# Design review: a nanobody against a YahF/FdrA-like protein

The target, a YahF/FdrA-like protein from Enterobacteriaceae (possibly one domain of it): MSIRIVVKKNTYFDSVSLMSISTRANKLDGVEQAFVAMATEMNKGVLKNLGLLTPELEEAKSGDLMIVIKGASEAANDQTLVAIEDLFTHKEQGGSMKRAMPRLPVRRSMFLTATWR

The starting nanobody: QVQLVESGGGSVQPGESLRLSCQASGRISSNATMAWYRQAPGKQRELVARIYGDGGREYGDSAWGRFTISRDNTRNTVYLQMTSLNVEDTAVYYCNGRQRSPRNPGEEIEYWGRGTQVTVSS

Folding the sequences together gives this model.
Amino acid sequence: MSIRIVVKKNTYFDSVSLMSISTRANKLDGVEQAFVAMATEMNKGVLKNLGLLTPELEEAKSGDLMIVIKGASEAANDQTLVAIEDLFTHKEQGGSMKRAMPRLPVRRSMFLTATWR
Amino acid sequence: QVQLVESGGGSVQPGESLRLSCQASGRISSNATMAWYRQAPGKQRELVARIYGDGGREYGDSAWGRFTISRDNTRNTVYLQMTSLNVEDTAVYYCNGRQRSPRNPGEEIEYWGRGTQVTVSS
């Protein structure tokens, strides 16, 4: 069991999209709990009630995206994070990110590194 | 050649705090994955915390809520802030680093520090 925390700065998604992504992530194998939300004070309050709020999450700005995964293993958390990022690319939202961008070598390298480390 | 040197270990009482430091010497990337592991007597080495090159963090279950990993790339240093220490936290704490080889980018190089002792006792 381990906890993965990612804060994506200046990354906005609407609450309906993030709720859908969170629901799908919570159904994935090896996920005990997944929380994907903007770093608003309300959402930090939810994390605090879940016992998942940390100093780095407290310092996130309201325009930042929080991804918190409590999973069975580091490898499971790697797979869950990849799945969450795929869900972001399949959402039709106006914003700074396009569907094609998640095919960058960094995403593929991160997946390979997680499985080959 | 990269060397990782841990410091900040010592003896403390339950409930106290410590901050461990791991300073890297030599050529290590600011995007290297850095981690703290620990090994208590008679136990296997376990992950405490990891910080990835993109700033993502991973915490082992035993560290969750009490320990925080951070990185200062201007000082080539990674920290582990430990709070609410208890006797079960007594262990040798090791700094670990992983980066792509500068000469062979498809390969990773792994570095380990010698460790620093943390002892929590009444």

Residues are numbered sequentially along each chain, not by an antibody scheme. Every structure here is computed, and every effect reflects how a predicted interface is rated, with nothing measured.

The site centers on the target's N-terminal strand. Binder Arg57 and Tyr59, in CDR2, pair backbone to backbone with target Ile5 and Ile3. Binder Arg50, Arg57 and Glu58 form salt bridges with target Glu74, Glu56 and Arg4, respectively, while framework Trp64 lies against target Ile3, Ile5, Leu52 and Thr54. Each step alters the working design, meaning the best so far, and is compared with it. All substitutions are in the binder.

## CDR2 and the target's N-terminal strand

Step 1 combines Ala32 to Val with Gly56 to Gln. Ala32, in CDR1, has no lasting target contact, and Gly56 only grazes target Ile5 and Val6. The pair comes out ahead in the prediction and becomes the working design. Gln56 hydrogen-bonds to target Arg4 and rests on Val6, while Val32 stays out of contact. The pose shifts, giving binder Tyr52 a hydrogen bond to target Glu74. Gln56 is the likelier contributor, but neither substitution is tested alone.

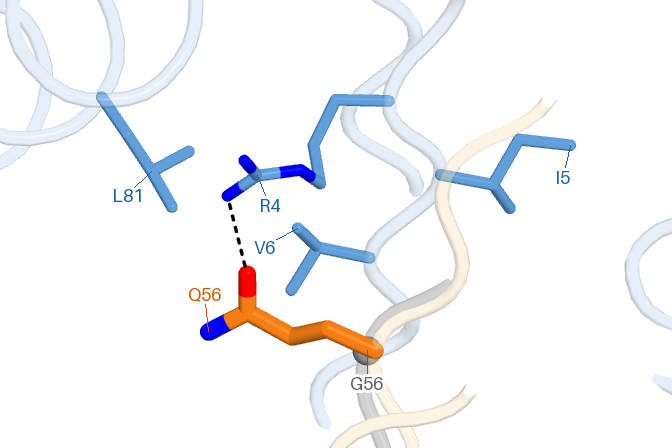
Gly56 to Gln near target Arg4, Ile5 and Val6, with the old side chain gray, the new one orange and target residues blue. The close-ups each come from a single predicted structure, whose polar contacts are dashed; a bond that most other predictions lack is treated as absent in the text.

Step 2 changes Asp54 to Glu, at a CDR2 position without a steady contact. The calculation strongly disfavors it. Glu54 finds no partner either, and the binder shifts, losing the bond from its Tyr52 to target Glu74. The shorter side chain may help shape the loop, though the contacts cannot establish that.

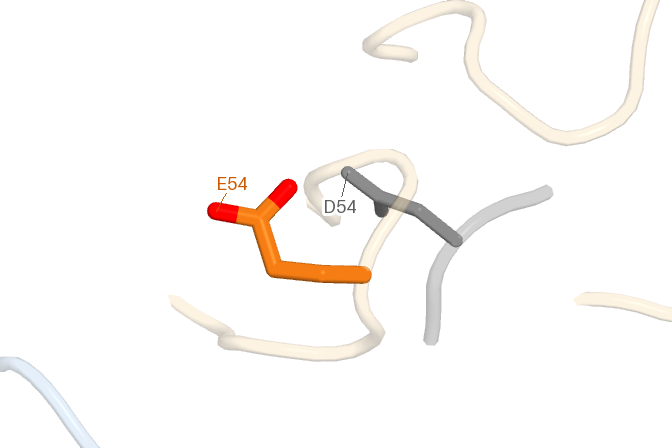
Asp54 to Glu, with no target residue near enough to draw.

Step 3 is Tyr59 to Ala. Besides its backbone pairing, the tyrosine lies against target Ile5 and Glu56 and hydrogen-bonds to the latter. This variant comes out far behind. Ala59 keeps the backbone bond to target Ile3 but loses all the side-chain contacts, suggesting that strand pairing needs the support of the ring and its hydroxyl.

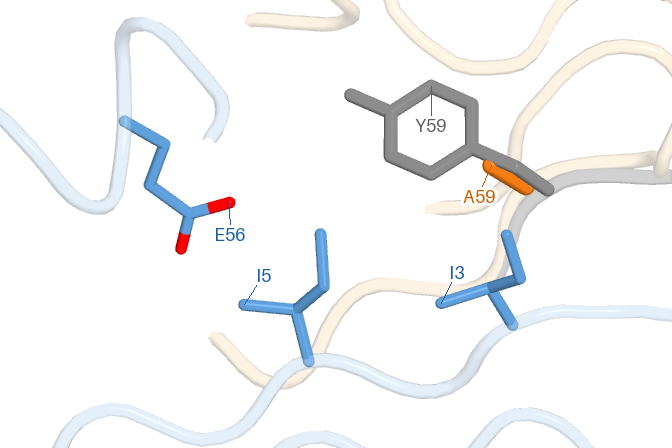
Tyr59 to Ala beside target Ile3, Ile5 and Glu56.

## Between target Arg4 and Glu74

In step 4, the substitution is Glu58 to Tyr. The glutamate bridges to target Arg4 and hydrogen-bonds to Ser2 and Asn77, although it also sits near the like-charged Glu74. The prediction puts the variant far behind, with no reliable placement on the target. A bulky, neutral ring probably cannot reproduce this polar network.

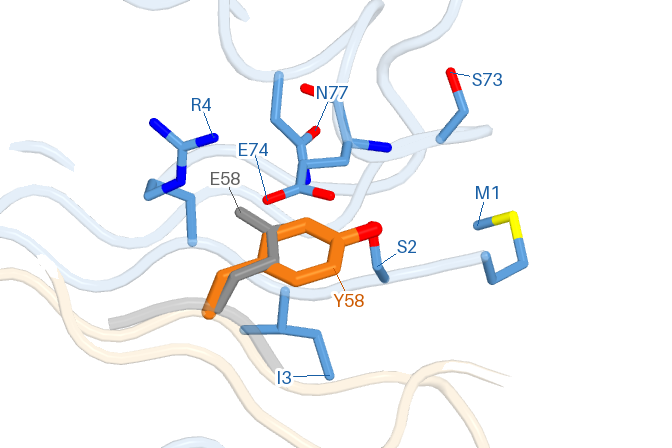
Glu58 to Tyr, overlaid on the working design's pose, near target Ser2, Arg4, Glu74 and Asn77.

Step 5 tries Glu58 to Ser, replacing the same network-forming glutamate. It is disfavored, though less severely. In a shifted pose, Ser58 hydrogen-bonds to target Arg4 and Glu74, but the salt bridge and the bonds to Ser2 and Asn77 are gone. Relieving the charge repulsion apparently does not repay those losses.

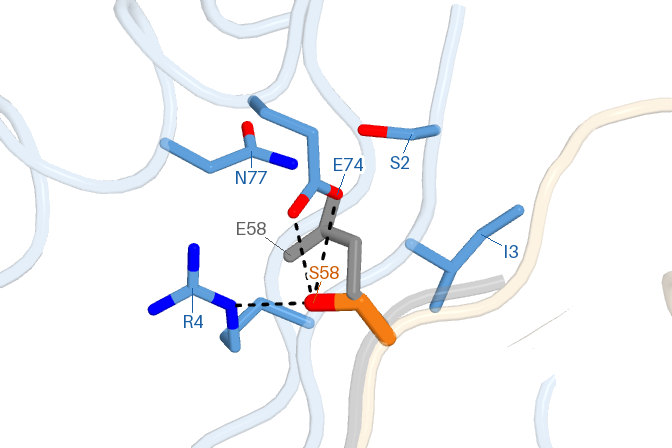
Glu58 to Ser among target Ser2, Arg4, Glu74 and Asn77.

Step 6, Arg50 to Lys, concerns the CDR2 residue that leans on target Glu74 and forms a salt bridge with it. The two designs come out about level, so Arg50 stays. Lysine preserves both interactions, which suggests that either long, positive side chain can serve.

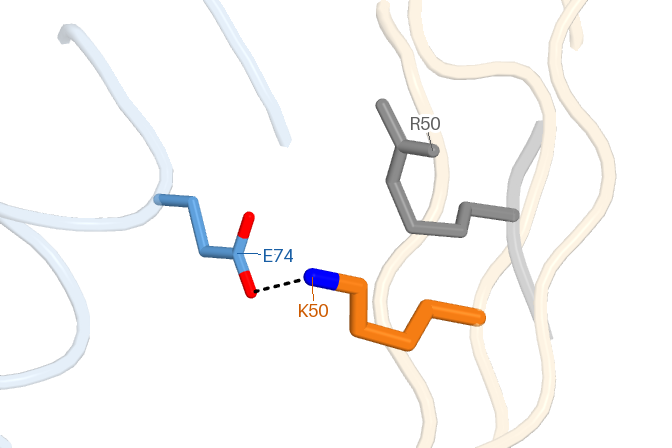
Arg50 to Lys opposite target Glu74.

Step 7 is Tyr52 to Phe. This CDR2 tyrosine lies against target Arg4 and hydrogen-bonds to both Arg4 and Glu74. The calculation favors the substitution, and it is carried forward. Phe52 packs against both residues, and a shift in pose lets binder Arg98, in CDR3, bridge to target Glu74. The ring seems to matter more than the hydroxyl, whose bonds may not offset the cost of shedding water.

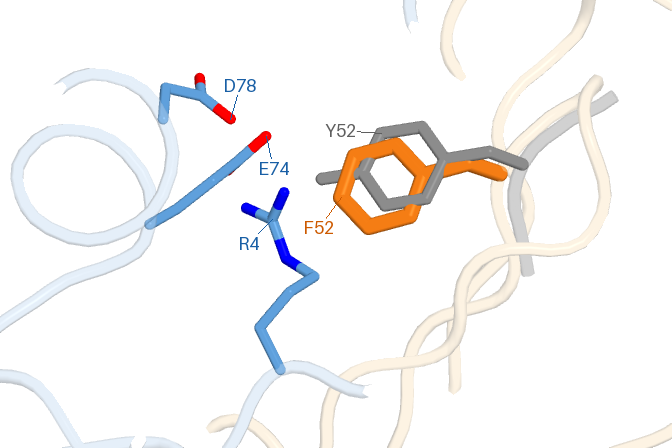
Tyr52 to Phe near target Arg4, Glu74 and Asp78.

Step 8 pairs Arg57 to Met with Glu58 to Ile. The original residues form salt bridges with target Glu56 and Arg4, respectively. The result falls far behind in the prediction, and no convincing complex emerges. Losing two charge pairs along the strand is a plausible cause, but this step cannot apportion the effect.

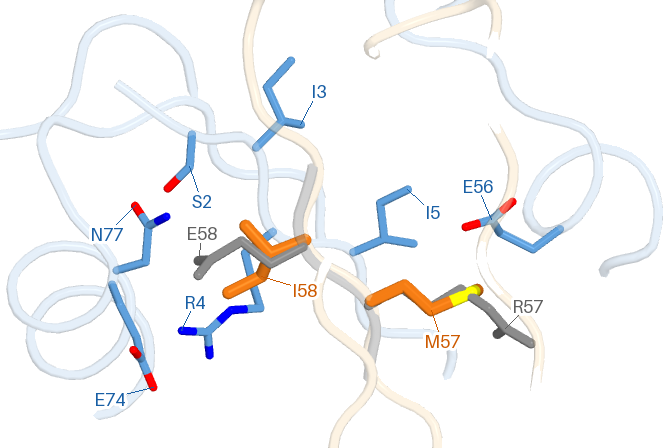
Arg57 to Met and Glu58 to Ile, overlaid on the working design's pose, near target Arg4, Ile5, Glu56 and Glu74.

## The loops and the rim of the site

Step 9 revisits Asp54 to Glu, now alongside Phe52, with the aspartate still lacking a steady partner. Again it comes out behind, by a smaller margin. Glu54 reaches target Arg108 this time, but only to pack against it. The contacts do not explain the decline, and a preference of the loop itself remains possible.

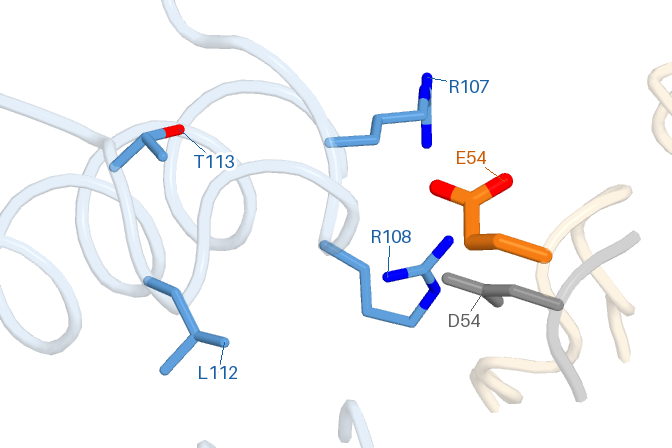
Asp54 to Glu near target Arg107, Arg108, Leu112 and Thr113.

Step 10 makes two substitutions, Asp54 to Gly and Arg98 to Gly. The aspartate has no regular contact, while the arginine bridges to target Glu74. The calculation heavily disfavors the pair and settles on no dependable pose. Two glycines may loosen CDR2 and CDR3 as well as removing that bridge, and their effects cannot be separated.

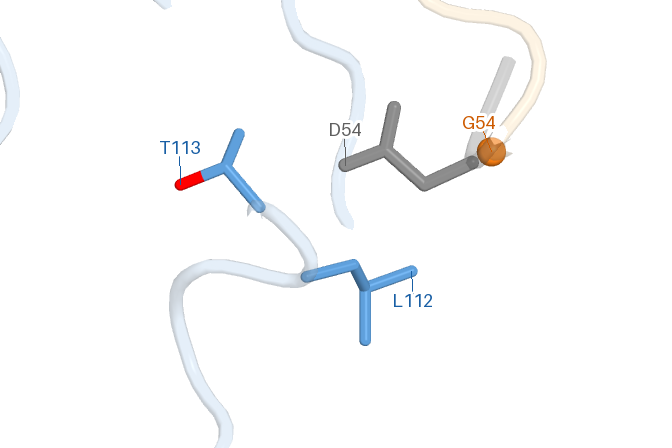
Asp54 to Gly, overlaid on the working design's pose, near target Leu112 and Thr113.

Step 11 is Asn31 to Leu, at a CDR1 position that has no sustained target contact. It comes out ahead and joins the working design. Leu31 settles against Trp116, near the target's C-terminus, where a nonpolar side chain plausibly suits the broad indole ring. As the pose adjusts, binder Leu47 meets target Glu74, while Phe52 and Arg98 lose touch with it. The Arg98 bridge therefore looks dispensable in this arrangement.

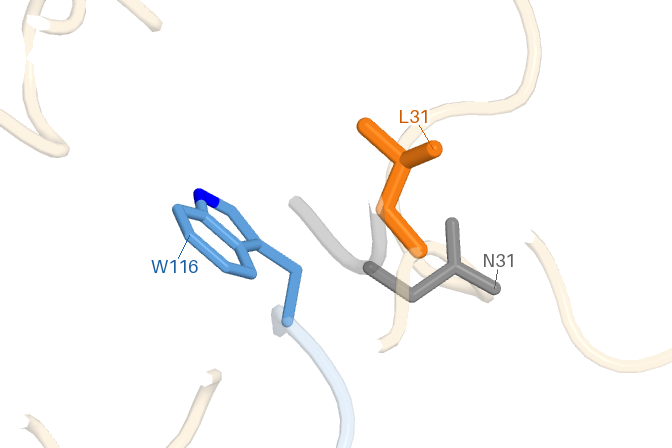
Asn31 to Leu beside target Trp116.

Step 12 combines Ser30 to Asn with Tyr59 to Lys. Ser30 has no stable contact, whereas Tyr59 engages target Ile3, Ile5 and Glu56. This design is strongly disfavored and cannot be placed with confidence. Given step 3, losing the tyrosine is the likelier cause, even though lysine could in principle pair with target Glu56. A contribution from Asn30 cannot be excluded.

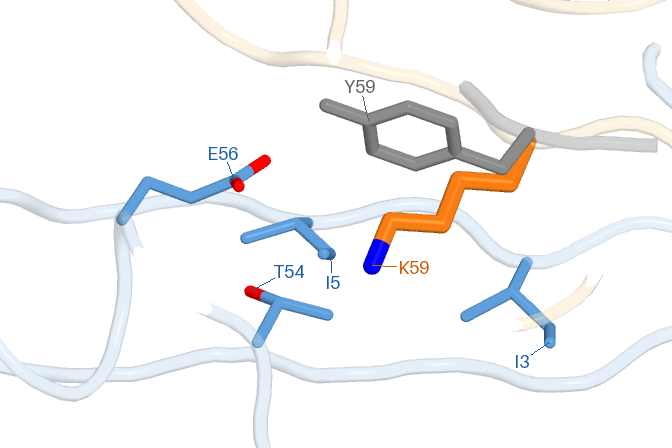
Tyr59 to Lys, overlaid on the working design's pose, near target Ile3, Ile5 and Glu56.

## Around target Arg4

Step 13 tests Glu58 to Ile alone. The glutamate still links target Ser2, Arg4 and Asn77, and now also touches Ile3. The variant lands far behind in the prediction, without a trustworthy pose, so this substitution could by itself account for step 8. Taken with tyrosine and serine, it suggests that the position wants a carboxylate and tolerates large, uncharged groups least.

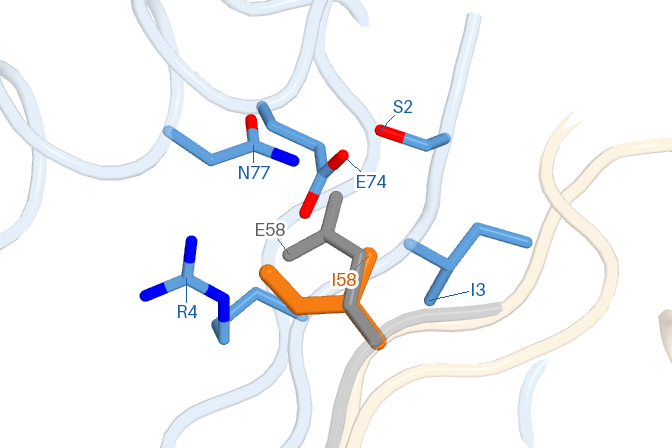
Glu58 to Ile, overlaid on the working design's pose, near target Ser2, Arg4, Glu74 and Asn77.

Step 14, Phe52 to Arg, replaces the ring lying on target Arg4. The calculation disfavors it. The binder shifts, and Arg52 gains salt bridges with target Glu74 and Asp78, but its positive charge sits close to Arg4. That repulsion and the lost ring contact probably outweigh the new bridges.

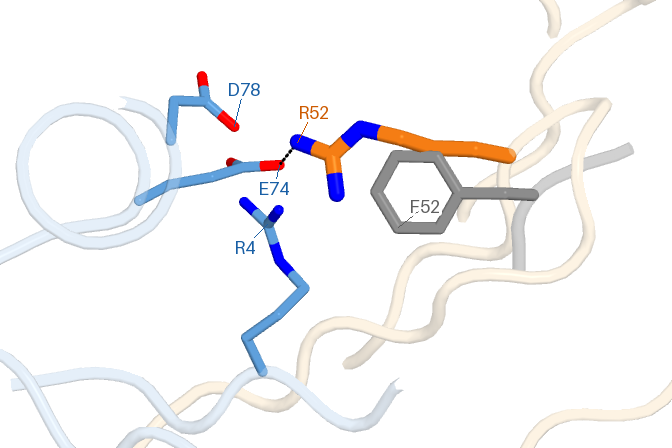
Phe52 to Arg among target Arg4, Glu74 and Asp78.

Step 15 takes Phe52 to Leu, again at the contact with target Arg4. This one comes out far behind. The pose moves and Leu52 only brushes the arginine. Hydrophobicity alone seems insufficient: both tyrosine and phenylalanine maintain the contact, probably because a flat aromatic face suits an arginine side chain.

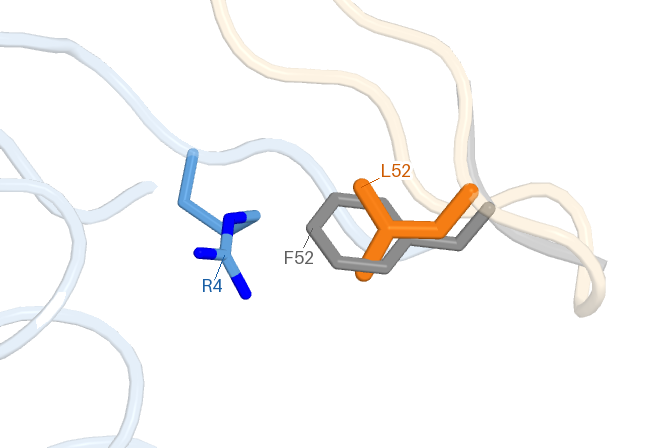
Phe52 to Leu beside target Arg4.

## The target's C-terminal tail and acidic flanks

Step 16 joins Ser29 to Ala with Thr33 to Tyr, both in CDR1. Ser29 has no consistent contact, and Thr33 lightly touches target Trp116. The pair is disfavored by a wide margin. Neither new residue holds a contact, and the pose shifts. The tyrosine's bulk may disturb the loop, but the contacts give no clear explanation.

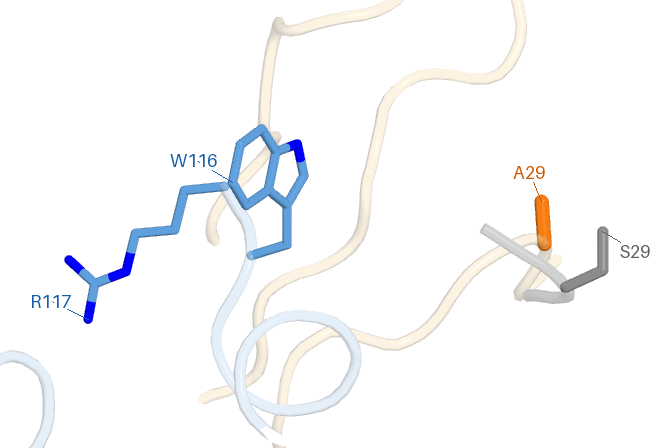
Ser29 to Ala near target Trp116 and Arg117.

Step 17 is Gly53 to Tyr, where CDR2 skims target Thr115 and Trp116. The prediction is essentially unchanged, and Gly53 is retained. Tyr53 rests against target Ala114, so there appears to be room for a ring here but little to gain from it.

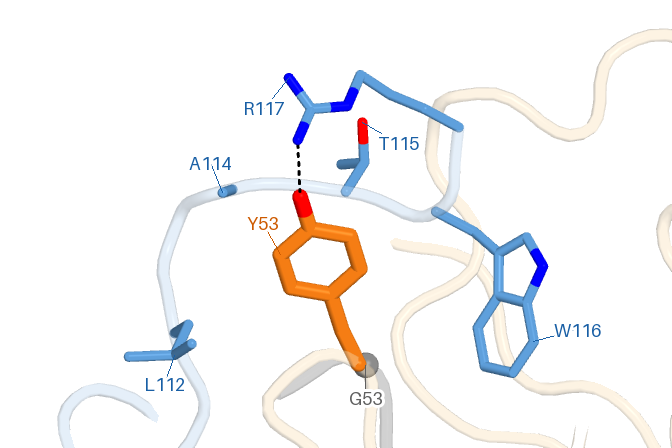
Gly53 to Tyr near target Ala114, Thr115 and Trp116.

Step 18 couples Leu31 to Ile with Arg57 to Ser. The leucine lies on target Trp116, and the arginine pairs with the Ile5 backbone and bridges to Glu56. Together they come out far behind. Ile31 still meets the tryptophan, and Ser57 keeps the backbone pairing but offers target Glu56 only a hydrogen bond. The missing salt bridge is the more obvious suspect, although neither substitution is isolated.

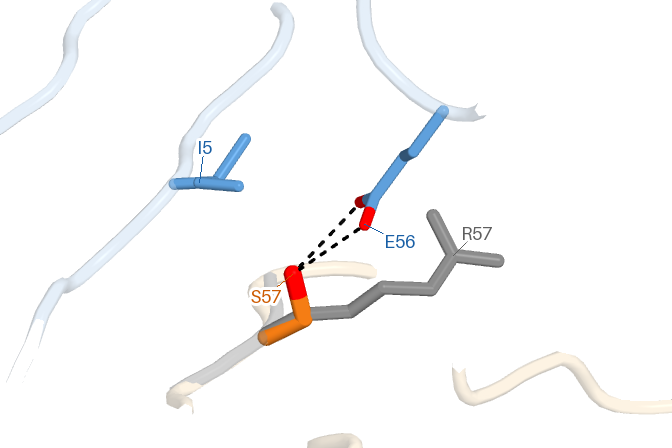
Arg57 to Ser beside target Ile5 and Glu56.

Step 19 brings Arg50 to Tyr and Ile51 to Leu. Arg50 bridges to target Glu74, while Ile51 has only a glancing contact with Trp116. The calculation strongly disfavors the combination. The binder adopts a different pose, in which neither new residue keeps a target contact. Since lysine is tolerated at position 50, loss of the positive charge is a reasonable explanation, though Leu51 may contribute.

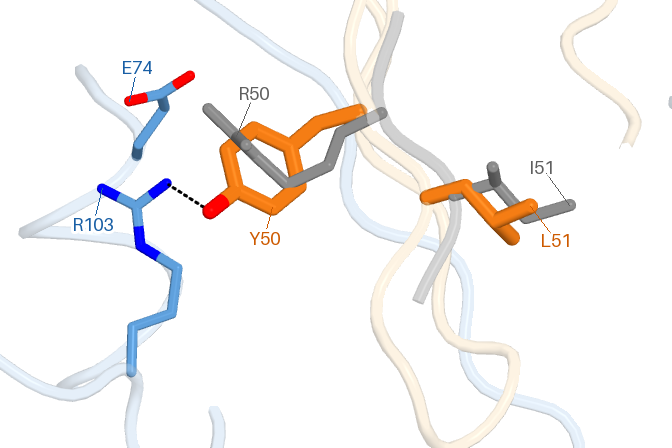
Arg50 to Tyr and Ile51 to Leu, with the earlier binder overlaid on the new pose, near target Glu74 and Arg103.

## What the target wants

The best design overall is the one from step 11: QVQLVESGGGSVQPGESLRLSCQASGRISSLVTMAWYRQAPGKQRELVARIFGDGQREYGDSAWGRFTISRDNTRNTVYLQMTSLNVEDTAVYYCNGRQRSPRNPGEEIEYWGRGTQVTVSS

It carries Asn31 to Leu, Ala32 to Val, Tyr52 to Phe and Gly56 to Gln. It comes out far ahead of the starting nanobody, with a confidently predicted interface.

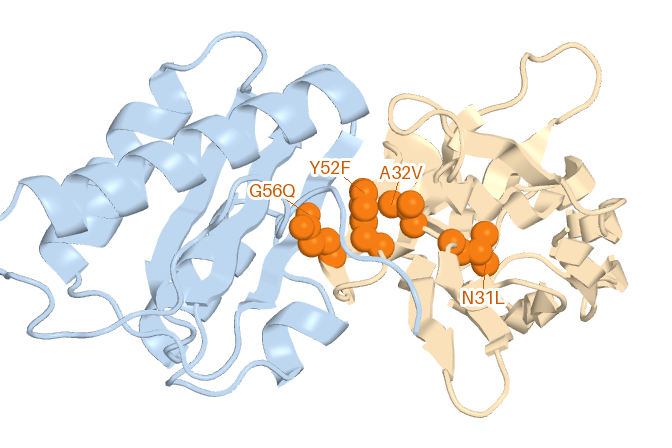
The whole complex, with the target pale blue, the binder pale orange and side chains that differ from the start as orange spheres.

The predictions favor a binder whose CDR2 pairs with the target's N-terminal strand and supports that pairing with well-matched side chains. The firmest preferences are glutamate at binder position 58 for target Ser2, Arg4 and Asn77, tyrosine at 59 for Ile5 and Glu56, and an aromatic ring at 52 for Arg4, with phenylalanine preferred. Positive charges at 50 and 57 complement target Glu74 and Glu56, and Gln56 of the binder adds a hydrogen bond to Arg4, although the evidence for these comes mostly from paired substitutions.

On the flanks, the calculation favors leucine at binder position 31 against target Trp116, which binder Met34 and Arg71 also touch. Binder Trp64 covers the nonpolar patch at target Ile3, Ile5 and Leu52, but is never varied.

The predictions argue against neutralizing binder position 58, trimming the ring at 59, placing leucine or arginine at 52, or lengthening Asp54 to glutamate, even though that aspartate has no steady contact of its own.